# Side-chain replacements in a minibinder against a Ruminococcus S1 motif protein

The starting design was a helical minibinder of 91 residues, modelled with helices 2 and 4 lying against an S1 motif domain-containing protein from Ruminococcus. All structures and changes in binding described here were computed, and none was measured.

Target sequence: MGVDSTVYICISFSDDKYYMELNKENVALREIILHSKSSIFEISCFDDCLAEGEVDIRQTEGEILKLTKEQFEEVWQGYTAPCRPEWNRVKESMTIGTLLNMKQCYIYPQGIILKQNHITGLCKKIDDFSLNKIVTVKITGYDDLNMWLIAEKI

Starting binder: MERLRRAFAELERGEVSQNLIFRLHMLYRRQRREFEYDNDLAGLAELKALVARVLRVIKDKLERDGADSKLVERYLMFESRFEYYFENRLQ

The predicted pose of the binder on its target:
């Protein structure tokens, strides 16, 4: 009855921890990396840390622990909570159909990550990617889990 | 750096694969993280030079061999995030 082919794991390697949400094709959708030598973390919605393409669990070093969705969400929501008030303000000001000038930054499996100030967007089509090029996009939706504007180049 | 150079040598001798691109990208990120922690600017410059060569070799092989779309996409992810780091994040 659900769409529960999604798998959640934590990989522990050299005291670093990699929390991952994987779809049915083992493509990483969200990732949090906790670095053992500092209190610094990386989180895929803002940082360029998402695993590229399909994750080969058989070739991944470290101990793998399967998580429930709830365990993964607790970690994700814990690290994103400070950003939620600003995200809500962004959605209120950036309604569907709004045009923005955004900078193309890098490519995820989901598409091109776009940035303007503290706003992050996703353009699903990767055609004509050019680093740091400013493009005009139209907002077509929101990804609330990642706090991304979904947009199309015009 | 030693593991990254060994993986690069493997790339130079053989064909591009998704696994090899993934390993090269992962080894790059781990080495980058170590140099960041140590504030090792000379190491970061050496890493930049090495990975630029890695990306050029991957690109040349993909263009020569008519690579499928998944290999091209994995290359583009690696290239874009490498360039983003050195042009936008590194202070």
């Amino acid at each position: 009855m659900g769409v529960d082919s999604t798998v959640y794991i934590c990989i522990s390697f050299s005291d670093d921890k990699y929390y991952m949400e994987l779809n049915k094709e083992n493509v990483a959708l969200r990732e949090i990396i906790l670095h053992s030598k500092s209190s610094i973390f990386e989180i895929s919605c803002f940082d360029d840390c998402l695993a590229e393409g399909e994750v080969d669990i058989r070739q991944t070093e470290g101990e793998i622990l399967k998580l429930t969705k709830e365990q993964f969400e607790e970690v994700w929501q814990g690290y994103t909570a400070p950003c939620r008030p600003e995200w809500n303000r962004v959605k209120e000001s950036m309604t569907i159909g709004t045009l923005l000038n955004m900078k193309q930054c890098y490519i995820y499996p989901q598409g091109i990550i776009l940035k303007q100030n503290h706003i992050t967007g996703l353009c699903k089509k990767i055609d004509d990617f050019s680093l740091n090029k400013i493009v005009t996009v139209k907002i077509t939706g929101y990804d609330d889990l990642n706090m991304w504007l979904i947009a199309e180049k015009i | 750096m030693e593991r990254l150079r060994r993986a690069f040598a493997e790339l130079e001798r053989g064909e591009v694969s998704q696994n090899l691109i993934f390993r090269l990208h992962m080894l790059y990120r781990r080495q980058r993280r170590e140099f960041e922690y140590d504030n090792d600017l000379a190491g970061l410059a050496e890493l930049k030079a090495l990975v630029a060569r890695v990306l050029r070799v991957i690109k040349d092989k993909l263009e020569r061999d008519g690579a499928d779309s998944k290999l091209v996409e994995r290359y583009l992810m690696f290239e874009s995030r490498f360039e983003y780091y050195f042009e936008n994040r590194l202070q």

Helix 2 ran past the target's acidic loop containing Asp48 and Glu52, and reached its His35 and Lys37. Helix 4 met the same loop and also lay along the target strand from Cys105 to Tyr108, ending near Leu131 and Asn132. Each variant was compared with the reference, the best design up to that point.

## Contacts with the target's Tyr106 and Glu52

The first replacement, Y84V, altered a helix 4 tyrosine that rested against the target's Cys105, Tyr106 and Leu131. It was predicted to destabilize the complex greatly, and the binder could no longer be placed reliably. A short, branched valine probably could not cover the surface spanned by the ring.

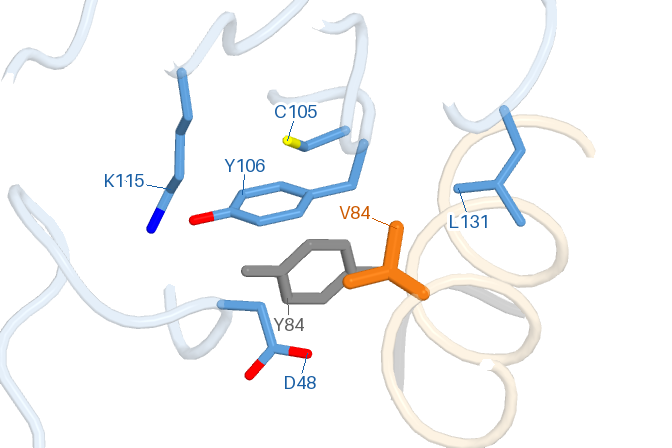
Y84V laid onto the reference pose near target Cys105, Tyr106 and Leu131, with the old side chain gray, the new one orange and target residues blue. Each close-up shows one of several predicted models, with close polar atoms joined by dashes; a bond that most other predictions lack is treated as absent in the text.

In helix 2, H25K replaced a histidine that touched and hydrogen-bonded to the target's Glu52. Predicted stability was essentially unchanged, so the starting design remained the reference. Lysine formed a salt bridge with Glu52, apparently trading one polar interaction for another of similar worth.

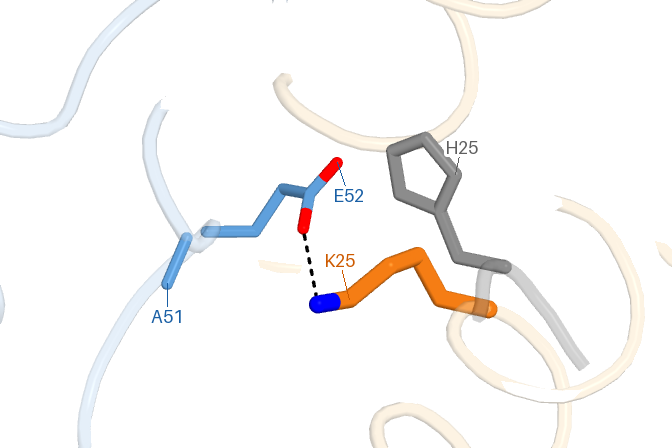
H25K beside target Ala51 and Glu52.

The binder's Ser80, in helix 4, lay against the target's Tyr106 and Phe129 and hydrogen-bonded to the backbone of Ile107. S80G was predicted to destabilize the complex severely. Glycine only grazed Cys105 and Tyr106 and made no such bond. Removing the side chain probably left a gap, and glycine also tends to weaken helices.

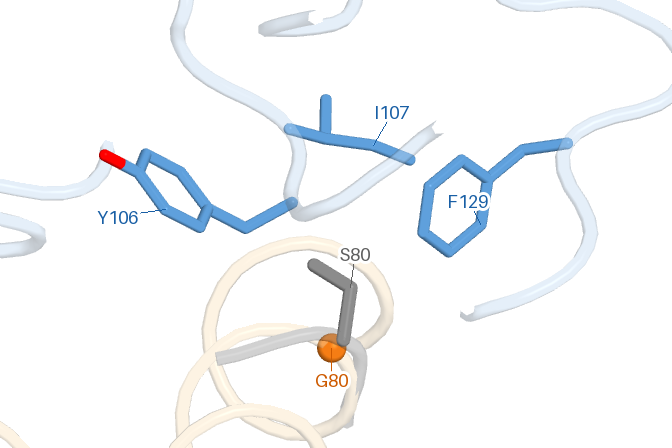
S80G with target Tyr106, Ile107 and Phe129.

Y84M exchanged the binder's ring over target Cys105, Tyr106 and Leu131 for a flexible chain. A large destabilization was predicted, with no dependable binding arrangement. Methionine is long and hydrophobic, so those properties alone seemed insufficient here.

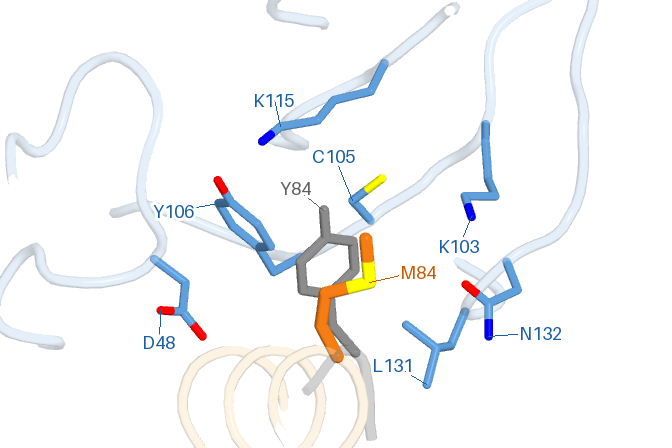
Y84M among target residues including Cys105, Tyr106 and Leu131.

## The middle of helix 4

M77V shortened a binder methionine that contacted the target's Glu52, Ile107, Tyr108 and Pro109. The prediction was neutral, and the replacement was not kept. Valine still reached Glu52 and Ile107, suggesting that methionine's longer reach brought little net benefit.

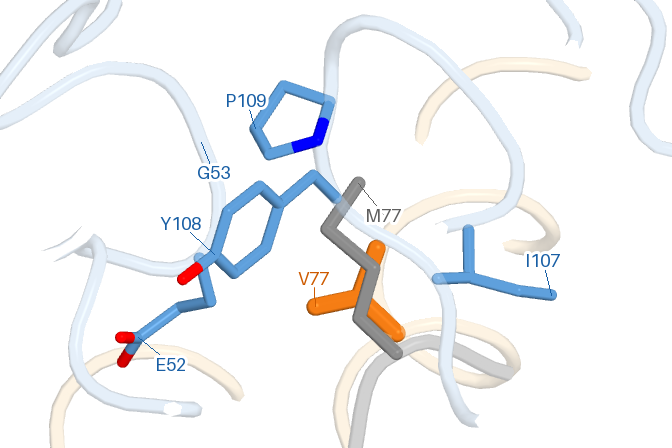
M77V near target Glu52, Ile107, Tyr108 and Pro109.

One turn along, the binder's Arg81 lay against the target's Asp48, Tyr106 and Tyr108 and hydrogen-bonded to the backbone of Leu50. Reversing its charge with R81E was predicted to destabilize the complex sharply. The binder's position became uncertain, plausibly because glutamate would be repelled by Asp48 and Glu52 and could not donate the hydrogen bond.

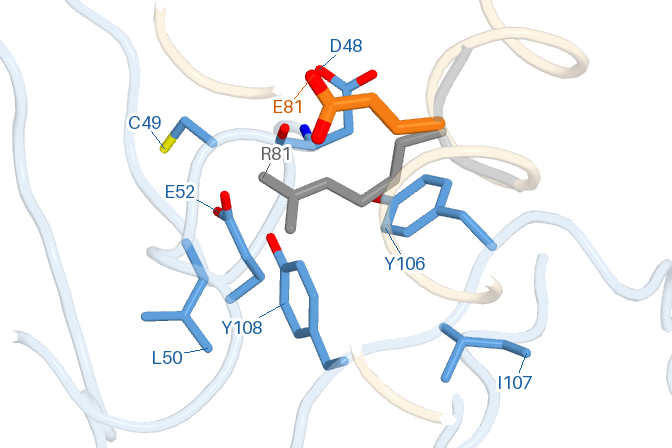
R81E laid onto the reference pose, with target Asp48, Leu50, Glu52, Tyr106 and Tyr108.

M77A cut the binder's methionine, with its contacts to target Glu52 and Ile107 through Pro109, back to a methyl group. This variant was predicted to stabilize the complex and became the reference. Alanine still touched Glu52 and Ile107, while the binder's Arg74 gained a salt bridge to Glu52 and its Arg81 a hydrogen bond to the Ile107 backbone. The smaller side chain may have let these neighbours settle, and alanine suits a helix better than valine does.

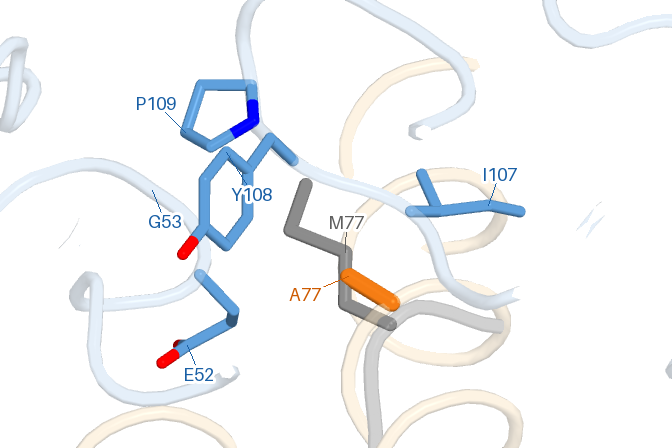
M77A near target Glu52, Ile107, Tyr108 and Pro109.

In the new reference, the binder's Arg81 hydrogen-bonded to the target backbone at Asp48, Leu50 and Ile107 and lay against Tyr106 and Tyr108. R81F was predicted to be strongly destabilizing. Phenylalanine touched Asp48 and both tyrosines but formed none of the hydrogen bonds. Together with the glutamate result, this suggested a need for a positively charged hydrogen-bond donor.

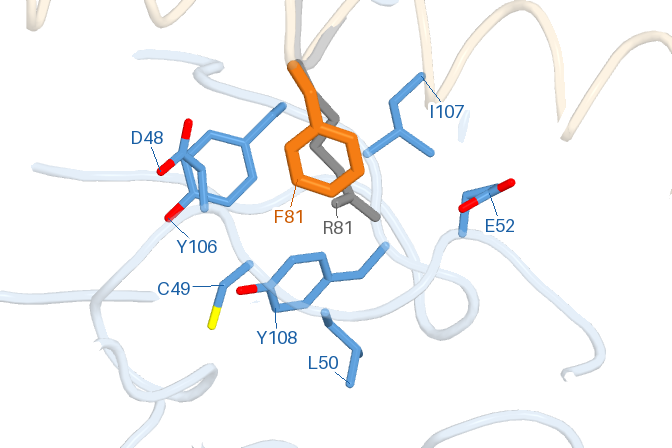
R81F with target Asp48, Leu50 and Tyr106 through Tyr108.

## The Leu131 patch and outlying positions

The next variant combined R23Q in helix 2 with E83V in helix 4. The binder's Arg23 had no persistent target contact, and its Glu83 only brushed the target's Leu131. The pair was predicted to destabilize the complex. Gln23 also stayed clear of the target, while Val83 settled against Leu131. The binder's Tyr84 and Glu87 lost that leucine, and its Ala77 lost Ile107. Valine may have displaced more useful contacts, although the two replacements were not tested separately.

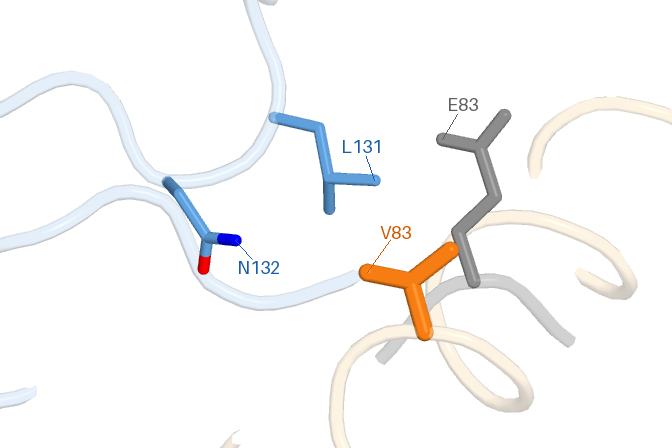
E83V beside target Leu131 and Asn132.

Y84F removed the hydroxyl from the binder's Tyr84, which in this reference touched the target's Asp48, Cys105, Tyr106 and Leu131. Predicted stability hardly moved, and tyrosine was retained. Phenylalanine preserved all these contacts, indicating that the ring mattered more than the hydroxyl.

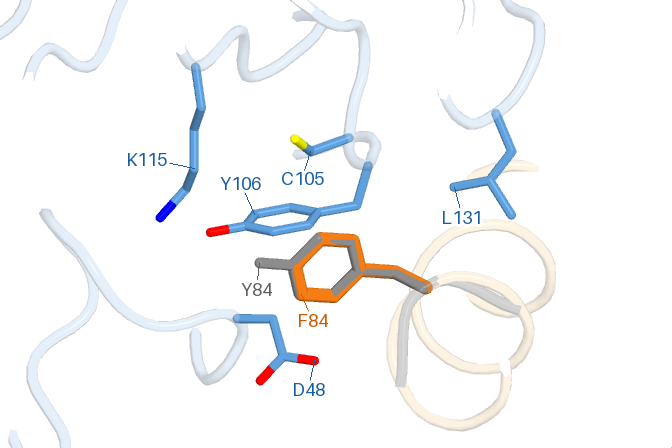
Y84F with target Asp48, Cys105, Tyr106 and Leu131.

In helix 1, R3V replaced an arginine that formed a salt bridge with the target's Glu61. The variant was predicted to be about as stable as the reference and was set aside. Valine made no lasting target contact, and the binder's Glu73 lost touch with target Ile126. The peripheral salt bridge appeared to contribute little.

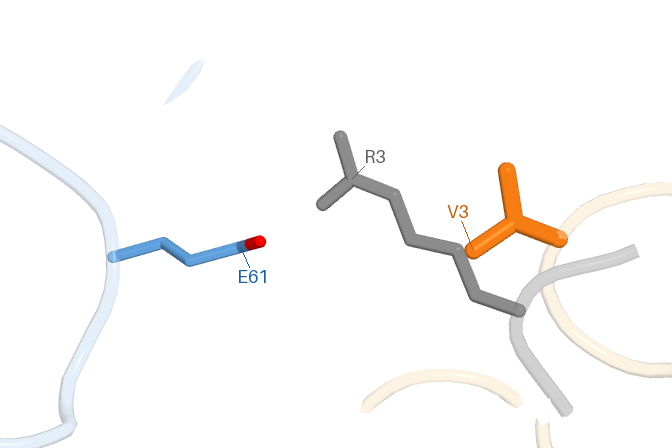
R3V near target Glu61.

Y84N put a small amide where the binder's ring had met target Asp48, Cys105, Tyr106 and Leu131. The complex was predicted to lose stability. Asparagine reached only Tyr106, consistent with a need for broad coverage. The contacts did not explain why the loss was milder than with valine or methionine.

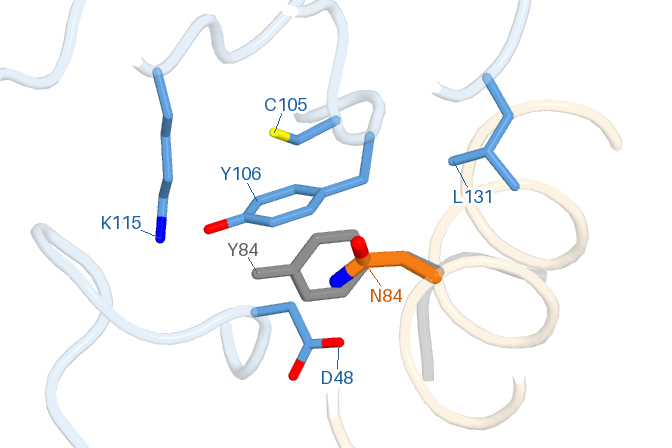
Y84N with target Asp48, Cys105, Tyr106 and Leu131.

Y84V was then repeated with Ala77 present in the binder, removing the ring from the same target patch. Once again it was predicted to destabilize the complex greatly, leaving no reliable placement. The improvement at position 77 apparently could not compensate for the missing ring.

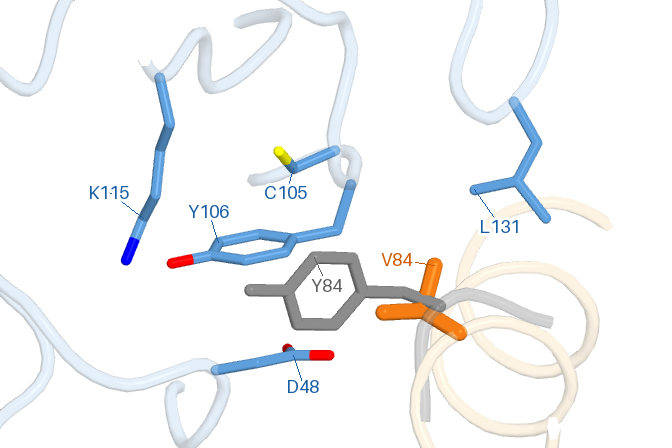
Y84V with target Asp48, Cys105, Tyr106 and Leu131.

## Helices 2 and 4 around the acidic loop

H25F replaced the binder histidine that hydrogen-bonded to the target's Glu52. It was predicted to stabilize the complex and was carried forward with M77A. Phenylalanine gave up the hydrogen bond and lay against both Ala51 and Glu52. The binder's Arg29 gained contact with target Ile33, while its Ala77 lost contact with Glu52. Since lysine had brought no gain, covering the loop's nonpolar atoms seemed more useful here than pairing with its charge.

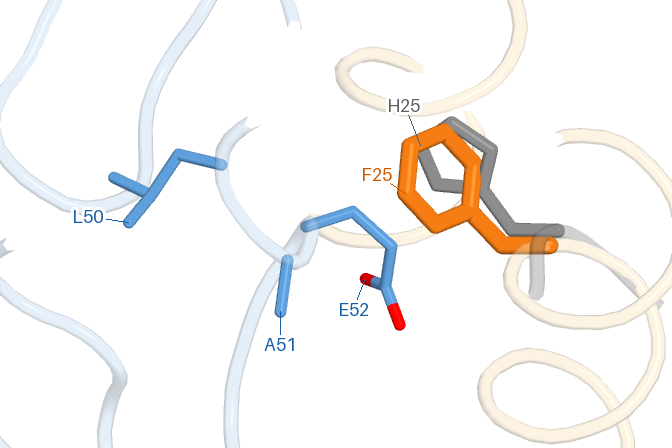
H25F beside target Leu50, Ala51 and Glu52.

S80W introduced a bulky ring in place of the binder serine that touched target Tyr106, Ile107 and Phe129 and bonded to the Ile107 backbone. No appreciable change in stability was predicted, and serine stayed. Tryptophan lost that bond and lay against Phe129 and Leu131 instead. Elsewhere, the binder's Gln18 gained a backbone hydrogen bond with target Glu54, while its Arg30 lost a salt bridge with Glu61. New contacts may have offset the losses, which glycine had no side chain to do.

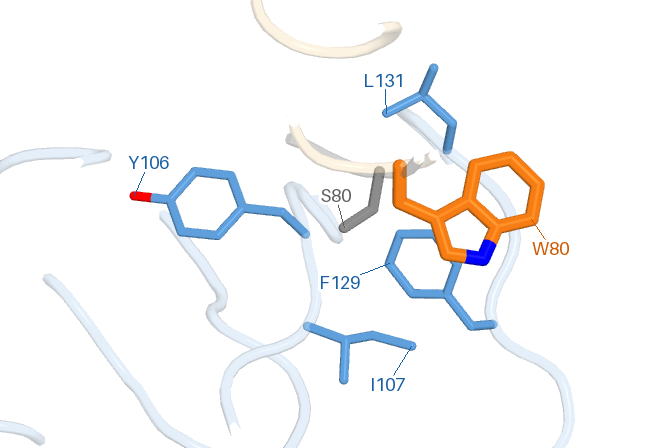
S80W with target Tyr106, Ile107, Phe129 and Leu131.

N19Q in helix 2 was combined with R81K in helix 4. The binder's Asn19 had only skimmed the target's Asp56 and Gln59. Its Arg81 had hydrogen-bonded to the target backbone at Asp48 and Leu50 and contacted Tyr106 and Tyr108. Together the replacements were predicted to stabilize the complex, and both were kept.

Gln19 hydrogen-bonded to the target's Glu54 and touched Asp56. Lys81 kept the Leu50 bond and the tyrosine contacts, and formed a salt bridge with Glu52. The binder's Gln18 and Ile21 also engaged the loop, although its Arg32 lost a salt bridge with Asp48. Glutamine's extra reach and lysine's new charge pairing could each have helped, but neither replacement was tested alone.

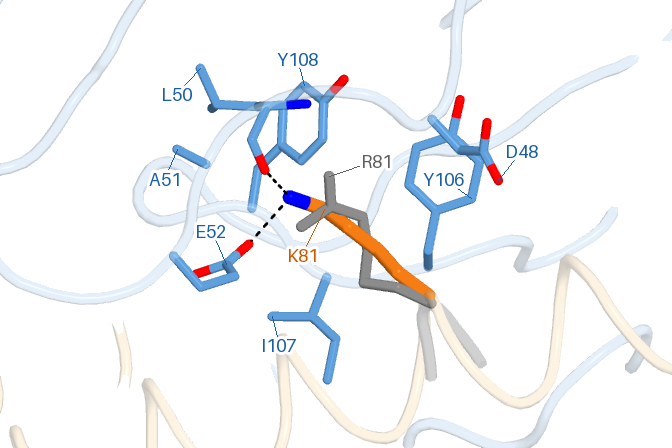
R81K with target Asp48, Leu50, Glu52, Tyr106 and Tyr108.

## What the target wants from a binder

The best design carried N19Q, H25F, M77A and R81K. Its interface was modelled with confidence, and it was predicted to form a much more stable complex than the starting design.

Final binder: MERLRRAFAELERGEVSQQLIFRLFMLYRRQRREFEYDNDLAGLAELKALVARVLRVIKDKLERDGADSKLVERYLAFESKFEYYFENRLQ

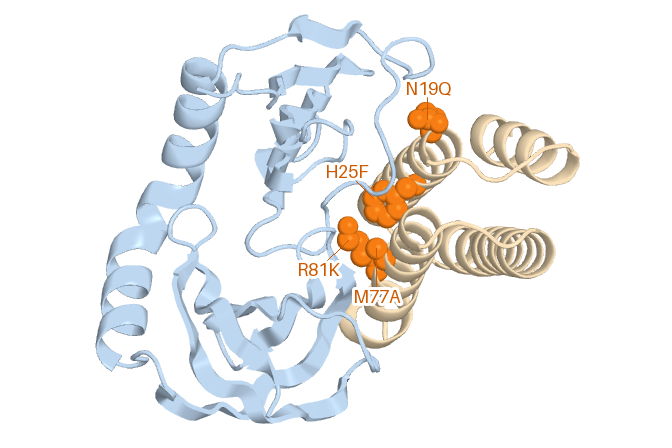
The final complex, with the target pale blue, the binder pale orange and side chains that differ from the start shown as orange spheres.

The predictions depended most on binder positions 80, 81 and 84 in helix 4. They favored tyrosine or phenylalanine at 84, over the target's Cys105, Tyr106 and Leu131. At 81 they favored arginine or lysine, able to bond to the backbone of the acidic loop while lying against target Tyr106 and Tyr108. Position 80 accepted serine or tryptophan near target Phe129.

Around the target's Ala51 and Glu52, the predictions favored a small alanine at binder position 77 and a phenylalanine at 25. Glutamine at 19, reaching target Glu54, was supported only in combination with Lys81. The salt bridge from binder position 3 appeared dispensable.

The predictions argued against valine, methionine or asparagine at binder position 84, glutamate or phenylalanine at 81, glycine at 80, and the pairing of Gln23 with Val83.